Side-chain replacements in a minibinder modelled against HlyU

The starting design was an 88-residue minibinder that rested its second and fourth helices against the bacterial transcriptional activator HlyU. All structures and binding outcomes came from prediction, and none was measured.

Target sequence: MSFLKRLFGGGGGGEAAEPGNAAPAKQVEHKGFTISATPYKADGQYQTCGVVSKEVDGVVKEHKFIRADRFAGLDDAVDISIKKGIQLVDEQGERIFG

Starting design: ESDLETMKRMFRKMKKMKKEMIKSPSAKNSQKFYNLFYGLQDILEQMGLKINVEGLSDEEFERIMKRYKPSKSQVKAAKDVLKIVESQ

Computed backbone of the complex, before any changes:
Amino acid sequence: MSFLKRLFGGGGGGEAAEPGNAAPAKQVEHKGFTISATPYKADGQYQTCGVVSKEVDGVVKEHKFIRADRFAGLDDAVDISIKKGIQLVDEQGERIFG
Amino acid sequence: ESDLETMKRMFRKMKKMKKEMIKSPSAKNSQKFYNLFYGLQDILEQMGLKINVEGLSDEEFERIMKRYKPSKSQVKAAKDVLKIVESQ
Repeated sequence: MSFLKRLFGGGGGGEAAEPGNAAPAKQVEHKGFTISATPYKADGQYQTCGVVSKEVDGVVKEHKFIRADRFAGLDDAVDISIKKGIQLVDEQGERIFG
Repeated sequence: ESDLETMKRMFRKMKKMKKEMIKSPSAKNSQKFYNLFYGLQDILEQMGLKINVEGLSDEEFERIMKRYKPSKSQVKAAKDVLKIVESQ
């Protein structure tokens, strides 16, 4: 429970090694959505991971995603996490929020 | 759990979450489904396959996994996706 909250829930803990606990490694705006790269280290590699968010009628909605790609380098994981967030927005739009 | 059973569990969970998303729309159910769906699509692409996973029967998916056999890294990625989805 607490591990996953730290991974996706985002606490104020500030540990740089866990996505969701610190500022995203990179953030872009796309079609009114904010895409945040939050890759995390697992088994010596970085897992592609991020958050797509948008303010809708005064409420911030979020969609946390994880993907299957893994990279030895953090920069590659960040770049692909952003691309996967863009893909999600382009293909699904606001349906990602339910 | 074997690698094959992991992949079959991910596929079956994806189909279950699609039904749950339709029956009970919510941000949480949408998040679960799309993580499973795109996780599987990424793995199939990494295996060199241009297949829409939503169009497969259980038998077809199992046949593909047996024939093409995802790498240990791909199975581990599937386990990570499942772990997050199952804990939500």

On binder helix 2, Ala27, Ser30, Gln31 and Asn35 hydrogen-bonded to the target backbone, Tyr34 and Tyr38 reached target Gln92, and Asp42 paired with target Lys84. Helix 4 lay across target Ile66, Ala68 and Arg70.

(1) D80Q replaced a helix 4 aspartate that formed a salt bridge with target Arg70. The binder ended up with far better predicted binding and became the current lead. Gln80 hydrogen-bonded to target Tyr40 and lay against target Ala42 and Gln47, suggesting that a longer, neutral amide suited this patch better than a short acid.

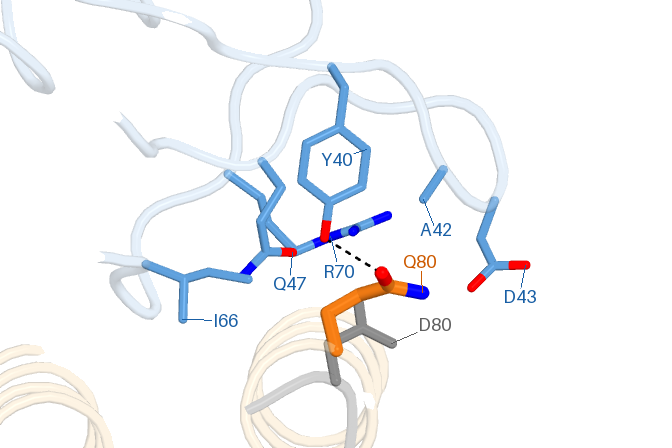
D80Q (old side chain gray, new orange) is shown with target residues in blue, including Tyr40, Gln47 and Arg70. In every panel, a dashed line is a polar contact in that particular model; the text follows the consensus of the predictions, so the two can differ.

(2) Y38G and Q46R were combined. Tyr38 had rested on target Arg67 and Leu88 and hydrogen-bonded to target Glu91 and Gln92, while Gln46 bonded to target Ala68 and Asp69. Introduced into the current lead, the pair produced a large loss in predicted binding. Arg46 formed a salt bridge with target Asp69, but Gly38 only grazed the target. Losing the ring probably mattered, although neither replacement was tested alone.

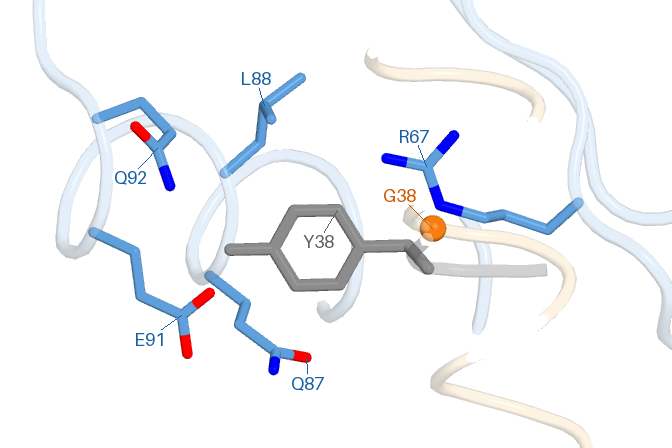
Y38G is shown with target Arg67, Leu88, Glu91 and Gln92.

(3) S30N and A77F altered a serine bonded to the target backbone at Arg95 and Ile96 and an alanine touching target Gln47, Ala68 and Arg70. According to the prediction, they made the binder better at holding HlyU, and both were carried forward. Asn30 kept the bond to target Arg95, and Phe77 covered target Ile66, Arg67 and Ala68. The ring plausibly buried more surface, but the gain belonged to the pair.

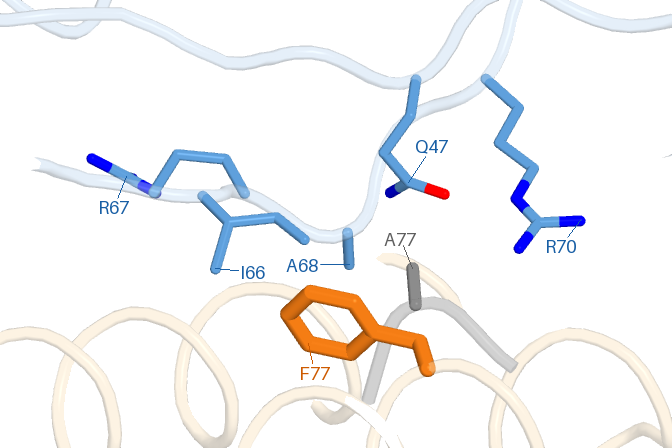
A77F is shown with target Ile66, Arg67 and Ala68.

(4) D42E and K76L changed two charged residues. Asp42 had paired with target Arg67 and Lys84 and bonded to the backbone of target Ala68, while Lys76 paired with target Asp43. With both replacements, the modelled complex seemed about as tightly bound. Glu42 preserved those interactions, whereas Leu76 gave up its salt bridge, which therefore appeared dispensable.

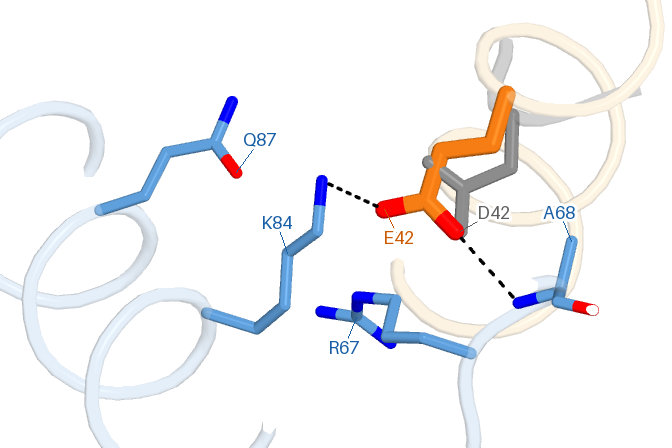
D42E is shown with target Arg67, Ala68 and Lys84.

(5) N30E and N35G removed amides that bonded to the target backbone, the first at Arg95 and the second at Lys64 and Ile66. Predicted binding ended up far worse. Glu30 only brushed the target, Gly35 made no lasting contact, and binder Ala27 lost its backbone bond to target Phe97. Lost hydrogen bonds and a more flexible helix could both have contributed.

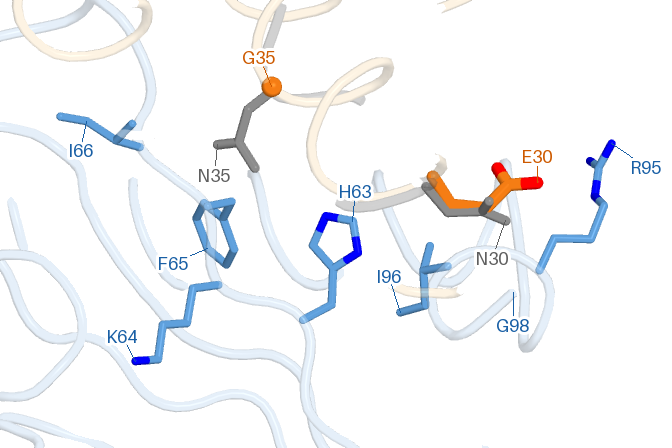
N30E and N35G are shown with target Lys64, Ile66 and Arg95.

(6) Q88Y replaced the binder's terminal glutamine, which bonded to the backbone of target Phe8. In the current lead, it produced no net change in computed binding. Tyr88 found no stable partner, so the original bond probably contributed little.

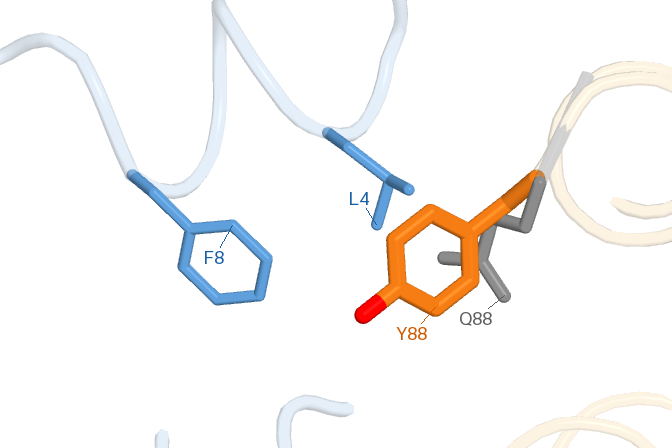
Q88Y is shown with target Leu4 and Phe8.

(7) S24I changed a loop serine with no persistent target contact. The prediction made the binder no better or worse at holding HlyU. Ile24 also stayed clear, presumably leaving its hydrophobic surface unused.

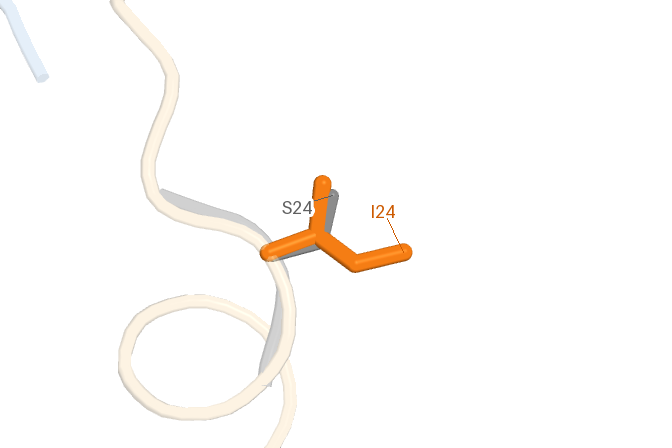
S24I is shown with no target residue near enough to draw.

(8) A27K and Q31N replaced an alanine set against target Phe97 and a glutamine touching target Phe8, His63 and Lys64. The predicted complex seemed just as tightly bound. Lys27 lost the backbone bond to target Phe97, but Asn31 still bonded to the backbone of target Lys64, suggesting that a shorter amide sufficed.

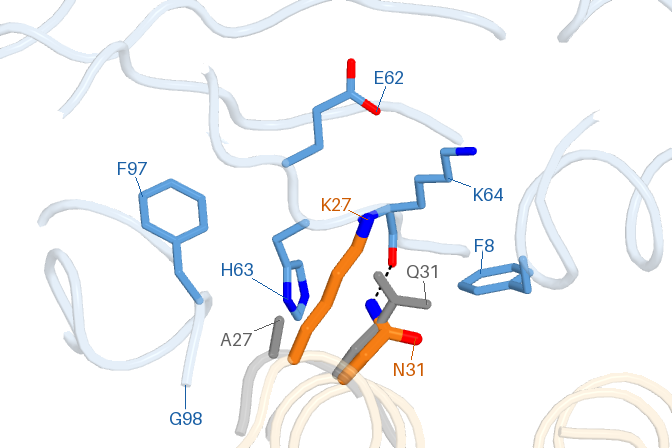
Q31N and A27K are shown with target His63, Lys64 and Phe97.

(9) K83L replaced a lysine lying against target Met1. The variant was predicted to bind about as well as before. Leu83 kept that contact, which apparently needed only a hydrocarbon chain.

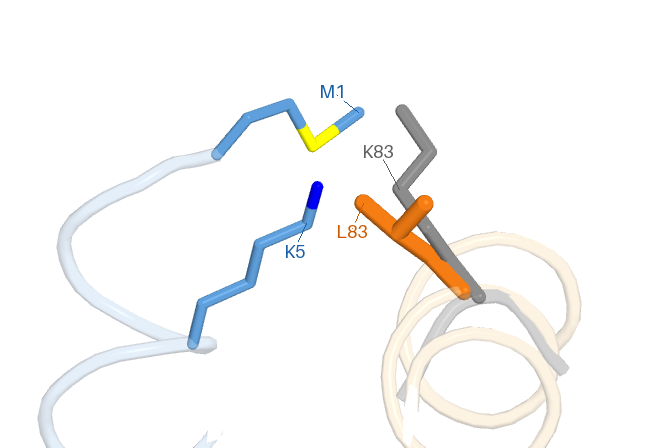
K83L is shown with target Met1 and Lys5.

(10) D42N neutralized the aspartate that paired with target Arg67 and Lys84 but also lay near the like-charged target Asp69. It produced no net change in modelled binding. Asn42 hydrogen-bonded to target Asp69 and the backbone of target Ala68, while binder Glu45 took over the pairing with target Lys84. These contacts and reduced repulsion may have offset the lost salt bridges.

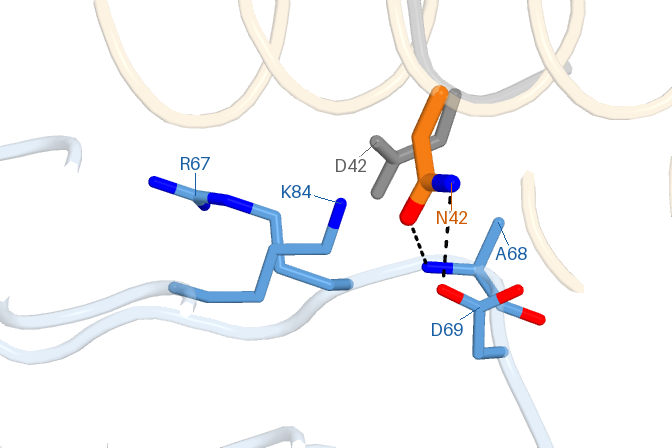
D42N is shown with target Arg67, Ala68, Asp69 and Lys84.

(11) D42P replaced the same aspartate, with its salt bridges and its bond to target Ala68. According to the prediction, the binder became far worse at holding HlyU. Pro42 made no sustained contact, and the binder shifted on the target. Since neutral asparagine was tolerated, helix distortion or the lost hydrogen bond was a likelier cause than lost charge.

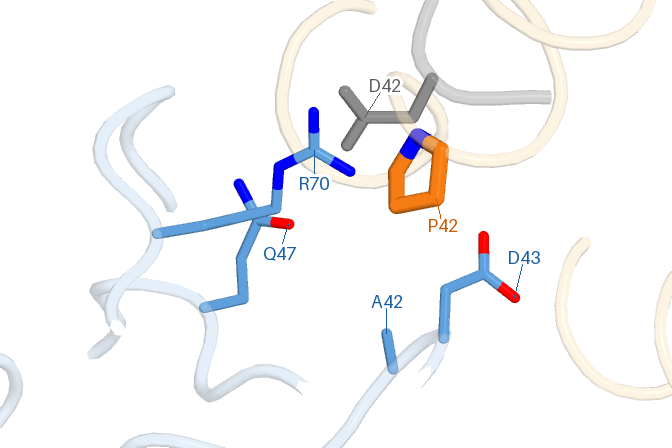
D42P is shown with the old binder laid onto the new pose, near target Ala42, Asp43, Gln47 and Arg70.

(12) N30M and I43V replaced the asparagine bonded to target Arg95 and an isoleucine that grazed target Ala68. The modelled complex seemed about as tightly bound. Met30 settled against target Ile96 and Gly98, perhaps trading a hydrogen bond for packing, and Val43 had no regular partner.

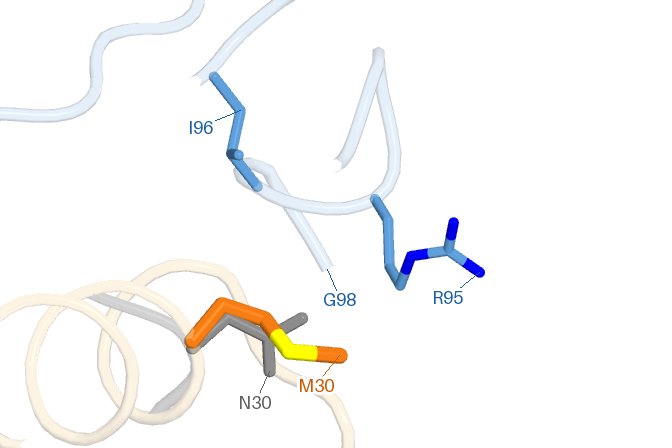
N30M is shown with target Arg95, Ile96 and Gly98.

(13) N35Y replaced the amide bonded to the target strand at Lys64 and Ile66. Expected binding ended up about the same. Tyr35 lay along target Lys64, Phe65 and Ile66, so ring packing apparently compensated for the hydrogen bonds.

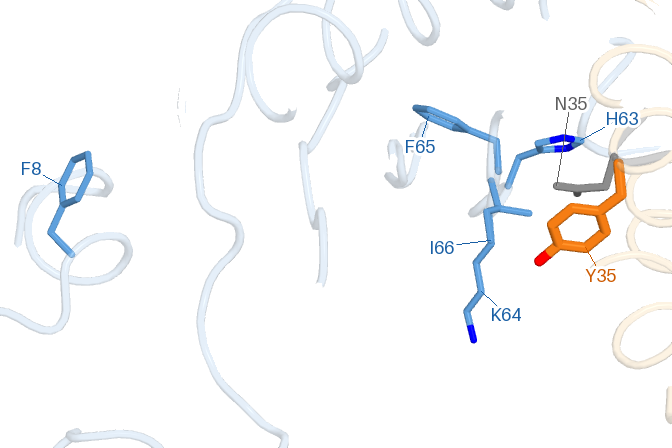
N35Y is shown with target Lys64, Phe65 and Ile66.

(14) I84D put an acid in place of an isoleucine touching target Leu4 and Phe8. Introduced into the current lead, it left predicted binding essentially unchanged. Asp84 held no contact, suggesting that this hydrophobic patch added little.

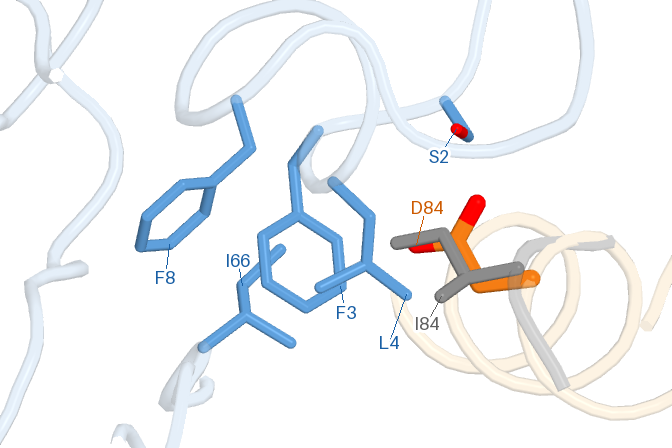
I84D is shown with target Leu4, Phe8 and Ile66.

(15) K76H replaced the lysine paired with target Asp43. The binder was predicted to hold HlyU no better or worse. His76 hydrogen-bonded to target Arg70 instead, again implying that the salt bridge was optional.

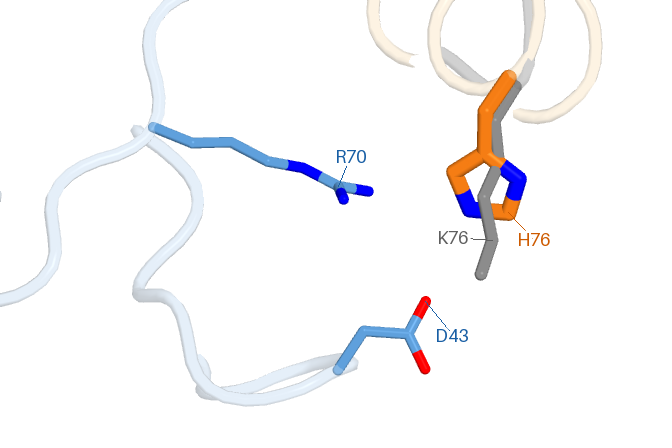
K76H is shown with target Asp43 and Arg70.

(16) N30D and G39F changed the asparagine bonded to target Arg95 and a glycine that scarcely reached target Ala68. The modelled complex seemed far more loosely bound. Asp30 bonded to target Gly98 and Phe39 pressed on target Arg67 and Ala68, while binder Ala27 lost its backbone bond and binder Phe77 left target Ile66. Crowding by the ring, or an acid near the target's C-terminus, could have been responsible.

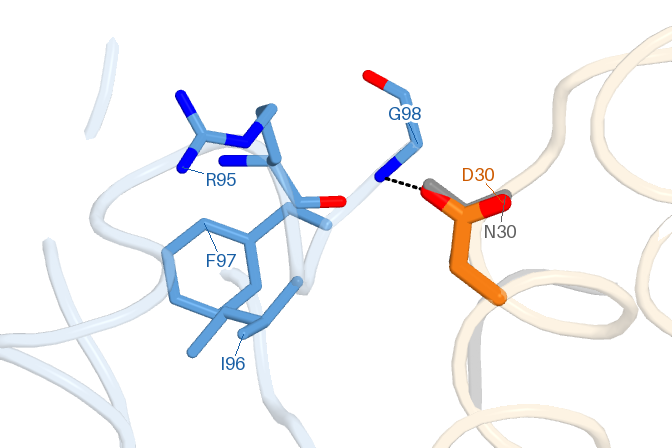
N30D is shown with target Arg95, Phe97 and Gly98.

(17) S73W enlarged a serine in marginal contact with target Arg70. Computed binding ended up much as before. Trp73 rested on target Asp43 and Arg70, and the contacts did not explain why this brought no gain.

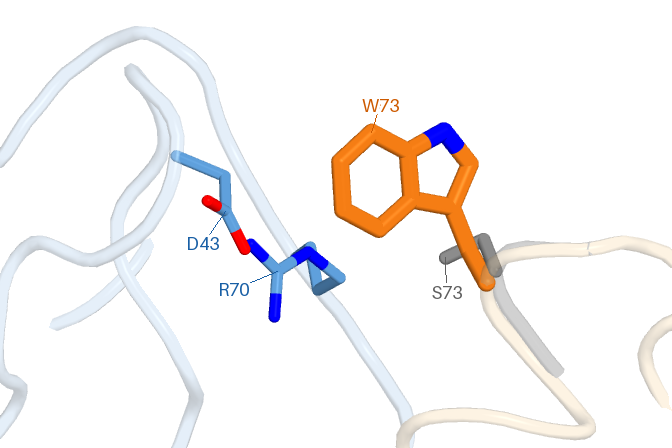
S73W is shown with target Asp43 and Arg70.

(18) A27T and I84M replaced the alanine against target Phe97 and the isoleucine against target Leu4 and Phe8. Together they produced no net change in predicted binding. Thr27 added a hydrogen bond to target Phe97 and Met84 moved to target Lys64 and Ile66, while binder Asp42 lost its pairing with target Lys84. Gains and losses may have cancelled.

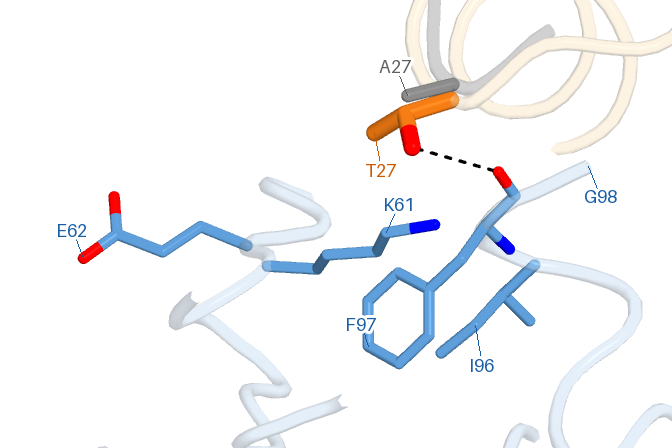
A27T is shown with target Glu62, Phe97 and Gly98.

The best design overall was variant 3, which carried S30N, A77F and D80Q. It had a confidently modelled interface and was predicted to bind far better than the starting design.

Final design: ESDLETMKRMFRKMKKMKKEMIKSPSAKNNQKFYNLFYGLQDILEQMGLKINVEGLSDEEFERIMKRYKPSKSQVKFAKQVLKIVESQ

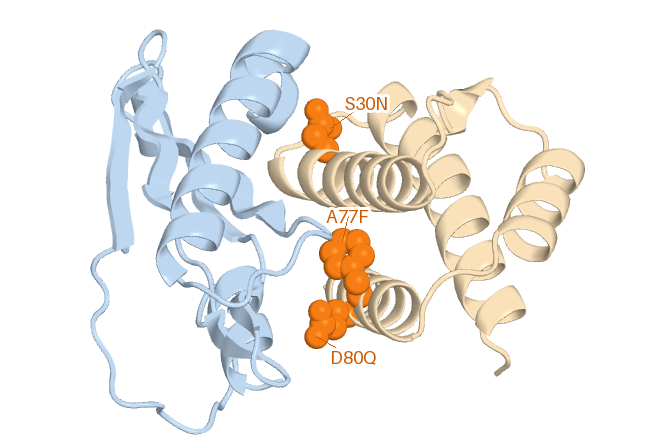
The final complex is shown with the target pale blue, the binder pale orange and the side chains that differ from the start as orange spheres.

On binder helix 4, the predictions favored glutamine over aspartate at position 80, the only gain traced to a single replacement, although in the final model this glutamine lay against target Leu4 rather than Tyr40. They also favored Phe77 over the target segment from Ile66 to Ala68, in combination with binder Asn30. Helix 2 appeared to carry much of the interface, with tyrosines at 34 and 38 beside target Gln92, an amide at 31, asparagine or tyrosine at 35, and an acid or amide at 42 able to bond to the backbone of target Ala68.

Binder positions 24, 27, 43, 73, 76, 83, 84 and 88 accepted the replacements tried without predicted benefit. The predictions disfavored proline at 42 and, on the weaker evidence of paired replacements, glycine at 35 or 38, an acid at 30, phenylalanine at 39 and arginine at 46.